The surface this nanobody covers on the DUF6950 domain-containing protein runs from a hydrophobic patch among helices to strands and loops bearing acidic side chains. All three of the binder's variable loops (CDR1, CDR2 and CDR3) reach it.

Target sequence: MIRVSDWETRLSEYIAAMRLEPFAWGQNDCCTFSAGAIEAITGTDPMPEFRGKYDTALGAARTLDGKTLEEVLDAKFDEIPIGFAQRGDLAMFDGCVGVIGGDYGWFVSEDGLERIKRPLWDKAWGVGRG

Starting nanobody: QVQLQESGGGLVQAGGSLRLSCAASGNLDSFFIMGWYRQAPGKEREFVAGISFFGGTRYADSVKGRFTISRDNAKNTVYLQMNSLKPEDTAVYYCAVASLPRFNREETYRYWGQGTQVTVSS

In silico complex, binder last:
Amino acid sequence: MIRVSDWETRLSEYIAAMRLEPFAWGQNDCCTFSAGAIEAITGTDPMPEFRGKYDTALGAARTLDGKTLEEVLDAKFDEIPIGFAQRGDLAMFDGCVGVIGGDYGWFVSEDGLERIKRPLWDKAWGVGRG
Amino acid sequence: QVQLQESGGGLVQAGGSLRLSCAASGNLDSFFIMGWYRQAPGKEREFVAGISFFGGTRYADSVKGRFTISRDNAKNTVYLQMNSLKPEDTAVYYCAVASLPRFNREETYRYWGQGTQVTVSS
Repeated sequence: MIRVSDWETRLSEYIAAMRLEPFAWGQNDCCTFSAGAIEAITGTDPMPEFRGKYDTALGAARTLDGKTLEEVLDAKFDEIPIGFAQRGDLAMFDGCVGVIGGDYGWFVSEDGLERIKRPLWDKAWGVGRG
Repeated sequence: QVQLQESGGGLVQAGGSLRLSCAASGNLDSFFIMGWYRQAPGKEREFVAGISFFGGTRYADSVKGRFTISRDNAKNTVYLQMNSLKPEDTAVYYCAVASLPRFNREETYRYWGQGTQVTVSS
């Protein structure tokens, strides 16, 4: 994956559009939100198996096919030290993936996006750095 | 509707082990996390451990390394293996489910079990 030349603008527009979107399995959950952000900055949906494929928590779990979300992300992206993670990369918090905005990440919540600060992240992955 | 039934509590000597189970029935389609809270007499209820449908786990610092949460998806059952038990682990342990992927936000847990007593004697 390679970031498009105007990825910063596309990410900003995506976050603005999603800022107040409510949580909905298969439409706006941590997988689909983060996949949408990656698609905005690279042009490619890295997790096409998720969007629109389920509408329940159990359906989301079945889509993982016996893997954890962390294992799925490890197969699709390279882990990086949290201190080196930058805007547009991925972070994990409480088993949920979000998109890094700077010293915080954007993570889905019940009624919009929540900012989770870098010290709370459990793990990070690079997106289109190369 | 969701019903949660805890089991496996009891009396155990310090240093011992117990395994709690939480069986869930009903419609779990709207829920992301199954978790354990505990409440000692005269204290506020506190987070112990949680596990998500995506396989992520989280532990309170006070139990990290001694307690292990696991989940059997086929049975909709969550287990809490408690090793190296201490008198301060004495509490009623509650199983609960939440719709958000945020383990330690008690207010998001919609359904709670009735609790199972764990007593650790010295």

The structures and binding effects described here are all computed, and none comes from a laboratory measurement. Residues are numbered sequentially along each chain, without an antibody numbering scheme.

## Design 1: F53L

With F53L introduced, the predicted affinity for the target rises sharply. In CDR2, the phenylalanine rests on target A57 and L58, whereas leucine sits against A57 and A61, one helical turn apart. Nearby, binder D29 gains a backbone hydrogen bond to target L58, and binder F32 and F54 reach target A57 and C96, respectively. The smaller hydrophobic side chain probably lets the loops settle closer. F53L is carried forward.

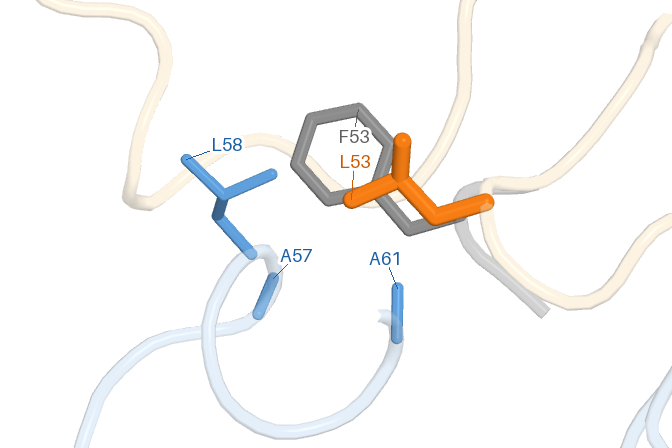
F53L beside target A57, L58 and A61, with the old side chain gray, the new one orange and target residues blue. Dashes in these pictures mark polar contacts in a single prediction; the description keeps to bonds found in a majority of the models.

## Design 2: D29W+L100F

D29W+L100F greatly weakens predicted binding. In CDR1, tryptophan leans on target L58 but gives up the aspartate's contact with target T56 and its backbone hydrogen bond to A57. In CDR3, phenylalanine touches target F23 and E110 just as leucine does. The contacts cast suspicion on the bulky tryptophan, though the pair cannot be separated. Both are dropped.

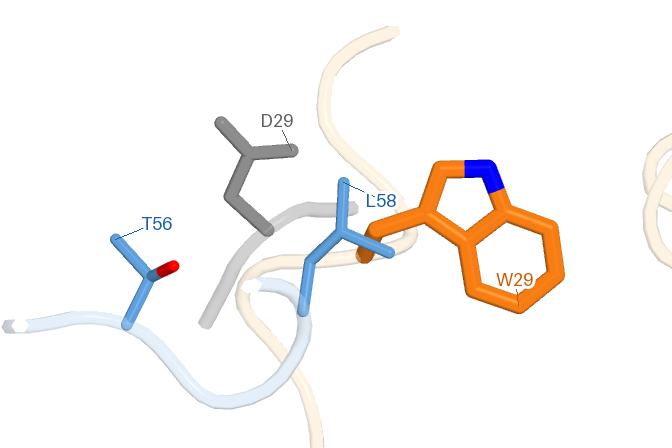
D29W beside target T56 and L58.

## Design 3: S30N+R58K

The change is S30N+R58K, and the modelled hold on the target is tighter. Serine only grazes the target, while asparagine lies against target T56 and hydrogen-bonds to the backbone of A57. Lysine preserves the arginine's salt bridge to target D94. The amide's longer reach is a plausible source of the gain, but neither substitution is tested alone. Both join the best design so far.

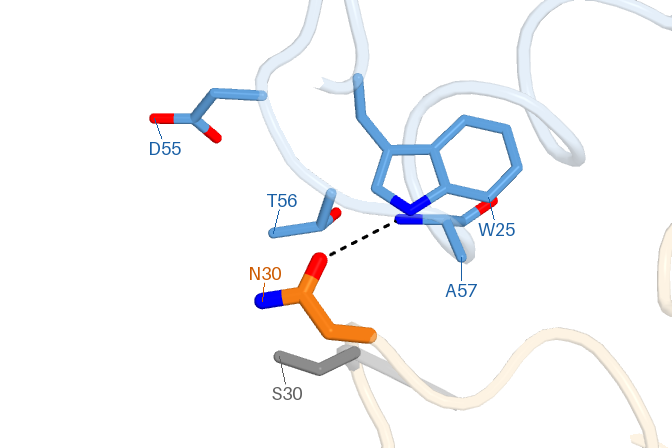
S30N among target W25, D55, T56 and A57.

## Design 4: F54Y+R102F

With F54Y+R102F in place, computed affinity falls. Tyrosine keeps most of the phenylalanine's hydrophobic neighbors but loses target W25, and its hydroxyl may be unwelcome there. Binder R102 forms a salt bridge with target E114, hydrogen-bonds to the V108 backbone and touches F93. Phenylalanine cannot make those polar bonds and merely rests on target S109. Neither substitution is kept.

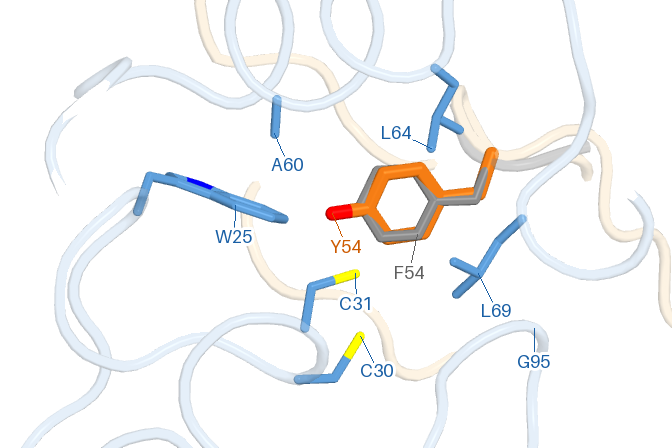
F54Y among target W25, C30, C31, A60, L64 and L69.

## Design 5: N104T

N104T has essentially no effect on predicted binding. Asparagine and threonine both just skim target D94, so this CDR3 side chain seems to contribute little. The binder keeps N104.

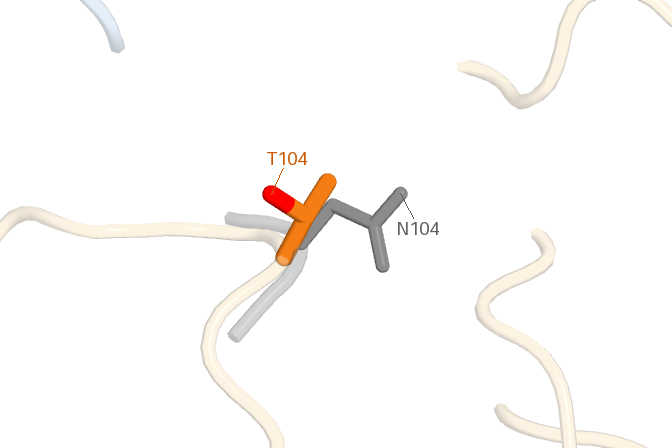
N104T, with no target residue close enough to be drawn.

## Design 6: S99N

The substitution is S99N, and the expected hold is neither tighter nor looser. Asparagine hydrogen-bonds to target W25, which serine hardly reaches. A new hydrogen bond may only repay the cost of taking its partners out of water. S99 stays in the binder.

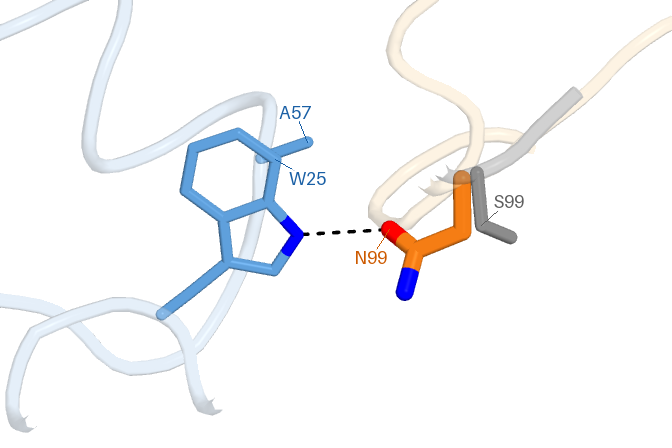
S99N near target W25 and A57.

## Design 7: L100Q+F103I

With L100Q+F103I introduced, predicted affinity drops. Leucine lies against target F23 and E110, but the polar glutamine finds no lasting partner. Isoleucine retains the phenylalanine's packing and backbone hydrogen bond with target D94. Lost nonpolar contact at binder position 100 is therefore the likelier cause, and the pair is set aside.

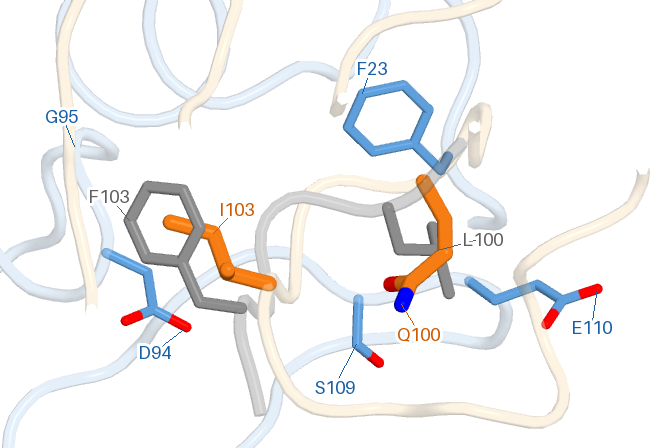
L100Q+F103I with target F23, D94, G95, S109 and E110.

## Design 8: L53Y+G55I

L53Y+G55I weakens modelled binding considerably. Tyrosine adds target L58 to the leucine's contacts, and isoleucine reaches target G95 where glycine only brushes T68. Between them, however, binder F54 loses target L69 and C96. Extra bulk on either side may push this ring out of its seat. Both are discarded.

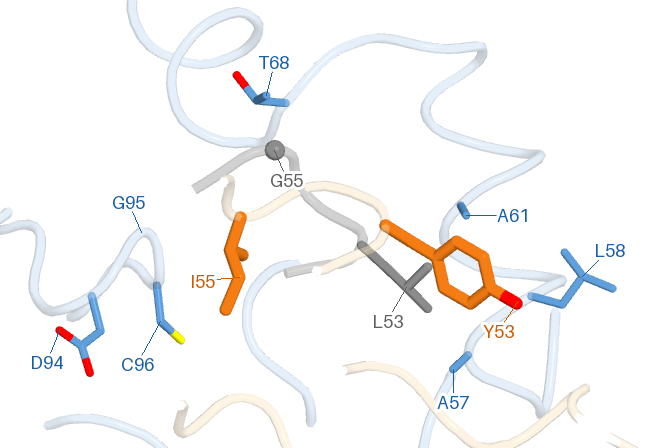
L53Y+G55I with target A57, L58, A61, T68 and G95.

## Design 9: P101N+R105K

After P101N+R105K, the predicted hold is about the same. Asparagine keeps the proline's contact with target C96 but loses F23, and lysine does not maintain the arginine's salt bridge to target E114. Binder F54 also parts from target W25. These contacts appear dispensable here, and the best design so far is unchanged.

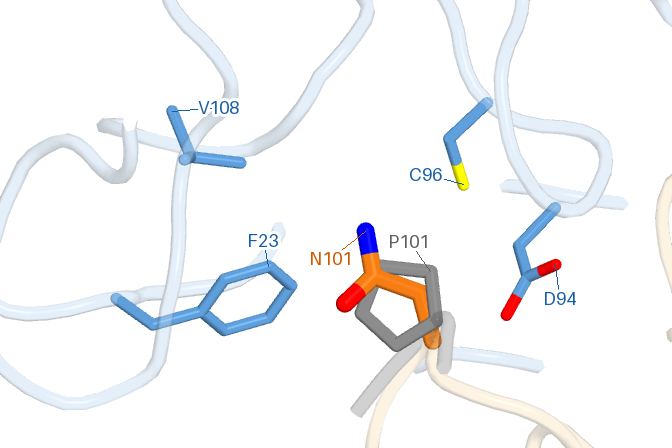
P101N among target F23, D94, C96 and V108.

## Design 10: R102Y+F103D

With R102Y+F103D introduced, computed affinity falls steeply. Tyrosine loses the arginine's bonds to target V108 and E114, while aspartate loses the phenylalanine's packing and backbone bond with target D94. Removing a positive charge and adding a negative one probably suits this acidic area poorly. Even CDR1 is affected, as D29 loses its backbone bonds to target A57 and L58. The pair is rejected.

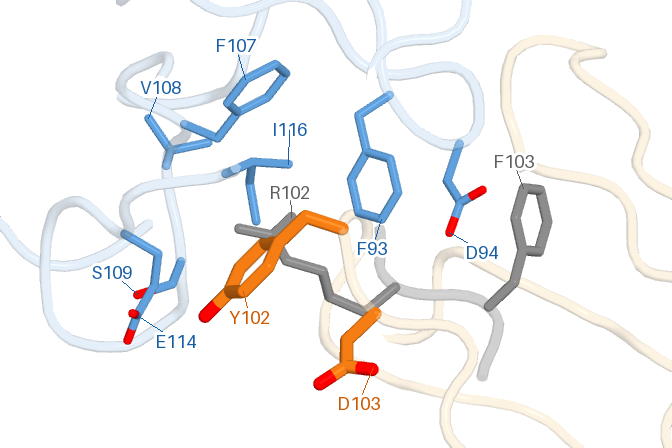
R102Y+F103D with target F93, D94, V108 and E114.

## Design 11: S99R+R105G

S99R+R105G is predicted to weaken binding greatly. The new arginine, like the serine before it, makes only glancing contact, and glycine removes the salt bridge to target E114. Design 9 loses that bridge without harm, so the contacts do not explain this result. Crowding or a more flexible CDR3 could be responsible. Neither is retained.

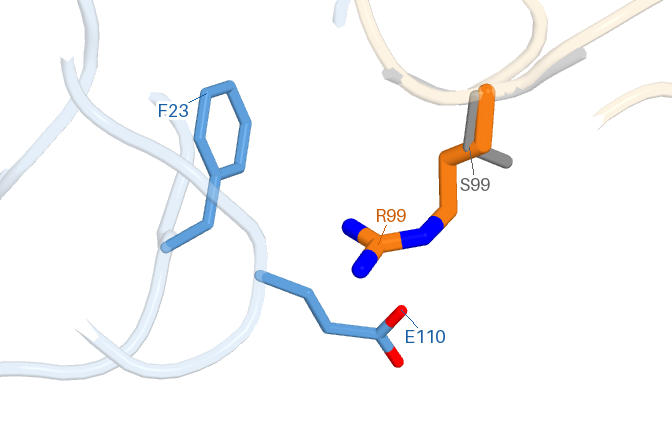
S99R near target F23 and E110.

## Design 12: S52N+R110K

The change is S52N+R110K, and the computed hold is tighter. In CDR2, serine has no stable partner, whereas asparagine hydrogen-bonds to the backbone of target G95. Binder position 110 makes no lasting contact as either arginine or lysine. The new bond is the visible explanation, although an indirect effect of the lysine remains possible. Both are carried forward.

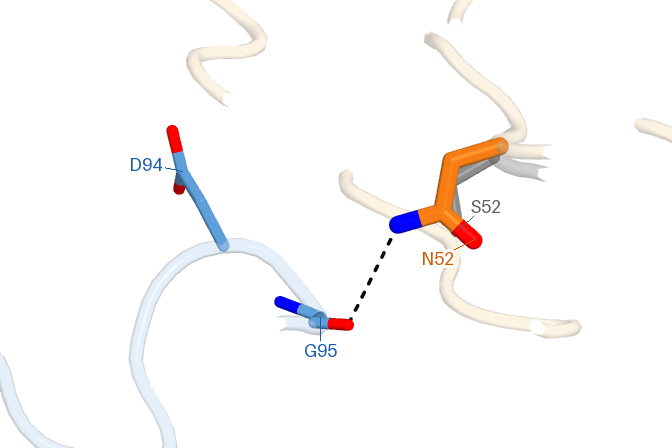
S52N beside target D94 and G95.

## Design 13: L53F+G55A

With L53F+G55A in place, predicted affinity declines. The restored phenylalanine touches target L58 again, and alanine, like glycine, scarcely meets target T68. Binder F54 loses its contact with target C30 and its backbone hydrogen bond to L69. As in design 8, enlarging its neighbors seems to disturb F54, so the binder keeps L53 and G55.

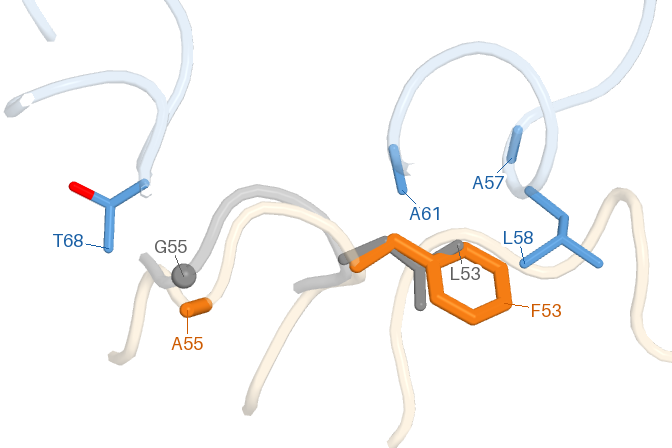
L53F+G55A with target A57, L58, A61 and T68.

## Design 14: D29H+N52Y

D29H+N52Y severely weakens predicted binding. In the best design so far, the aspartate makes backbone bonds with target A57 and L58, and the asparagine bonds to target G95. The variant cannot be placed reliably on the target, so its contacts offer no explanation. It is set aside.

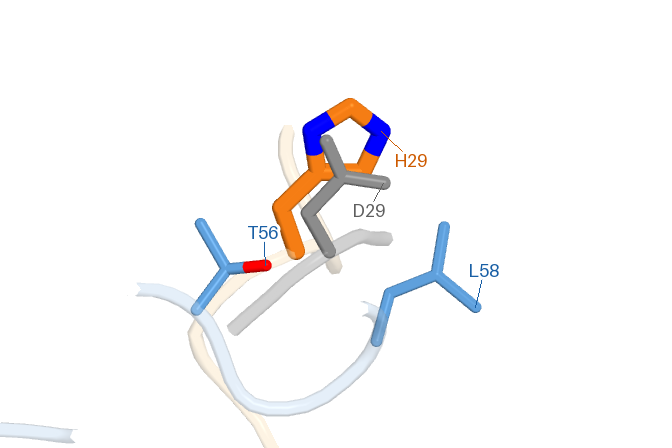
D29H beside target T56 and L58.

## Design 15: D29M+R102K

After D29M+R102K, the modelled hold is much looser. Methionine keeps the aspartate's contacts. Lysine keeps the salt bridge to target E114 but loses the hydrogen bond to the V108 backbone. Charge alone may be insufficient, since arginine's branched tip can more readily serve two partners, though methionine may carry a cost too. Both are dropped.

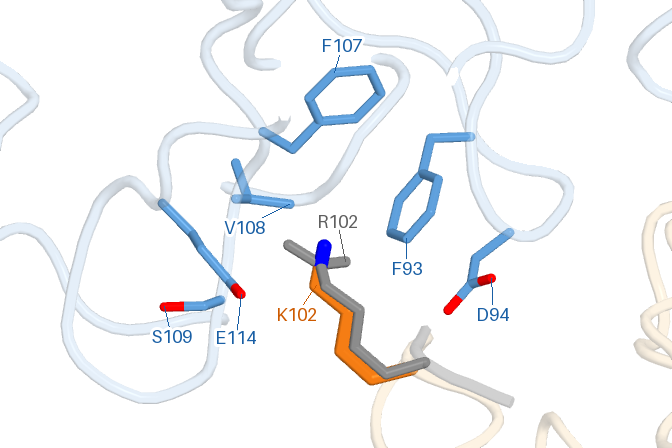
R102K with target F93, V108, S109 and E114.

## Design 16: F32M+R102N

With F32M+R102N introduced, expected affinity falls sharply. Methionine retains target W25 and A57 but loses C96, and the short, neutral asparagine bonds to neither target V108 nor E114. Binder N30 and F54 also lose contacts. Gains elsewhere, including a salt bridge from binder K110 to target E110, apparently cannot compensate. Neither substitution is kept.

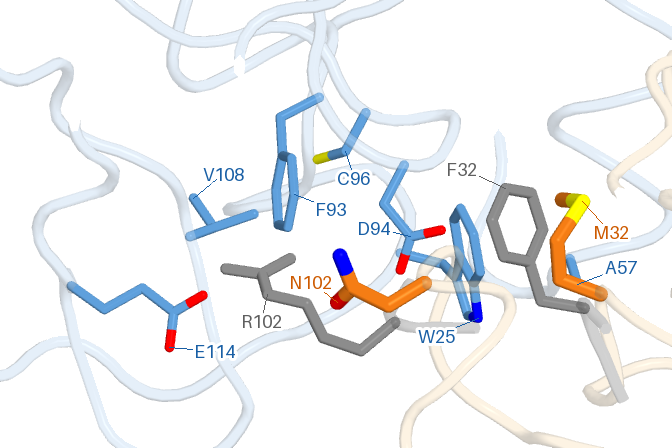
F32M+R102N with target W25, A57, C96, V108 and E114.

## Design 17: L53D+F103L

L53D+F103L greatly weakens computed binding. The original leucine covers target A57 and A61, and the phenylalanine lies against target D94. No trustworthy bound arrangement emerges for the variant, so a penalty for placing charge against the alanines is only a chemical guess. The pair is discarded.

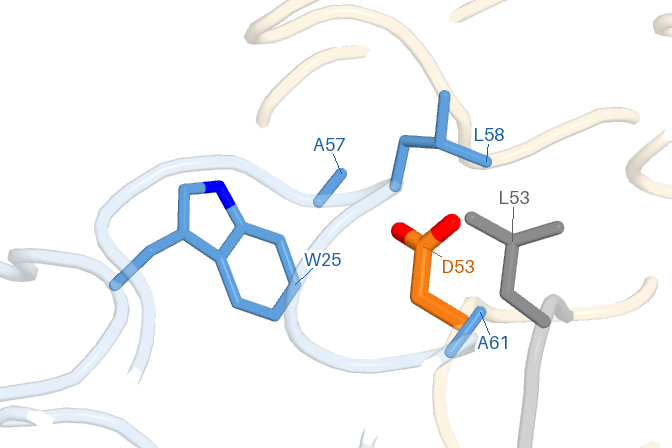
L53D near target W25, A57, L58 and A61.

## What the predictions favor

The best design overall is design 12, which carries S30N+S52N+F53L+R58K+R110K and is predicted to bind far better than the starting nanobody.

Final sequence: QVQLQESGGGLVQAGGSLRLSCAASGNLDNFFIMGWYRQAPGKEREFVAGINLFGGTKYADSVKGRFTISRDNAKNTVYLQMNSLKPEDTAVYYCAVASLPRFNREETYKYWGQGTQVTVSS

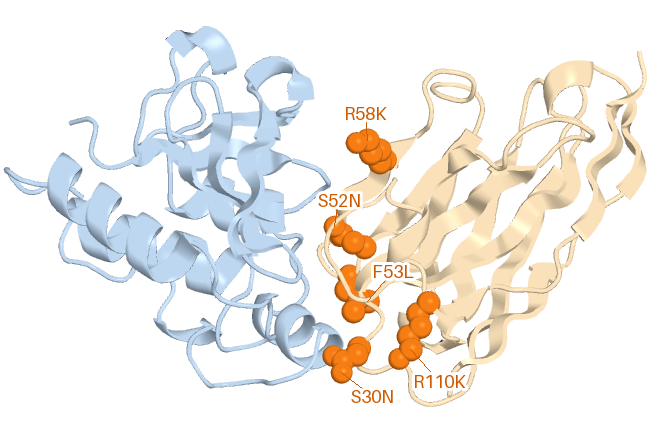
The final complex, with the target pale blue, the binder pale orange and side chains that differ from the start as orange spheres.

On the target's helical side, the predictions favor a compact hydrophobic leucine at binder position 53, the only gain traced to a single substitution. Beside it, binder F54 sits in the hydrophobic patch, G55 stays small, and F32 covers target W25, A57 and C96. Binder D29 pairs with the target's backbone, and asparagines at 30 and 52 add further hydrogen bonds to target backbone.

On the acidic side, they favor arginine at binder position 102, linking target E114 and V108, along with a positive charge at 58 facing target D94 and hydrophobic side chains at 100 and 103.

They disfavor aromatic or acidic residues at binder position 53, added bulk at 55, a negative charge at 103, and every tested replacement of D29 or R102, although most of this evidence comes from paired substitutions. An added contact is not enough by itself, especially if it comes at the expense of those made by binder F54 or R102.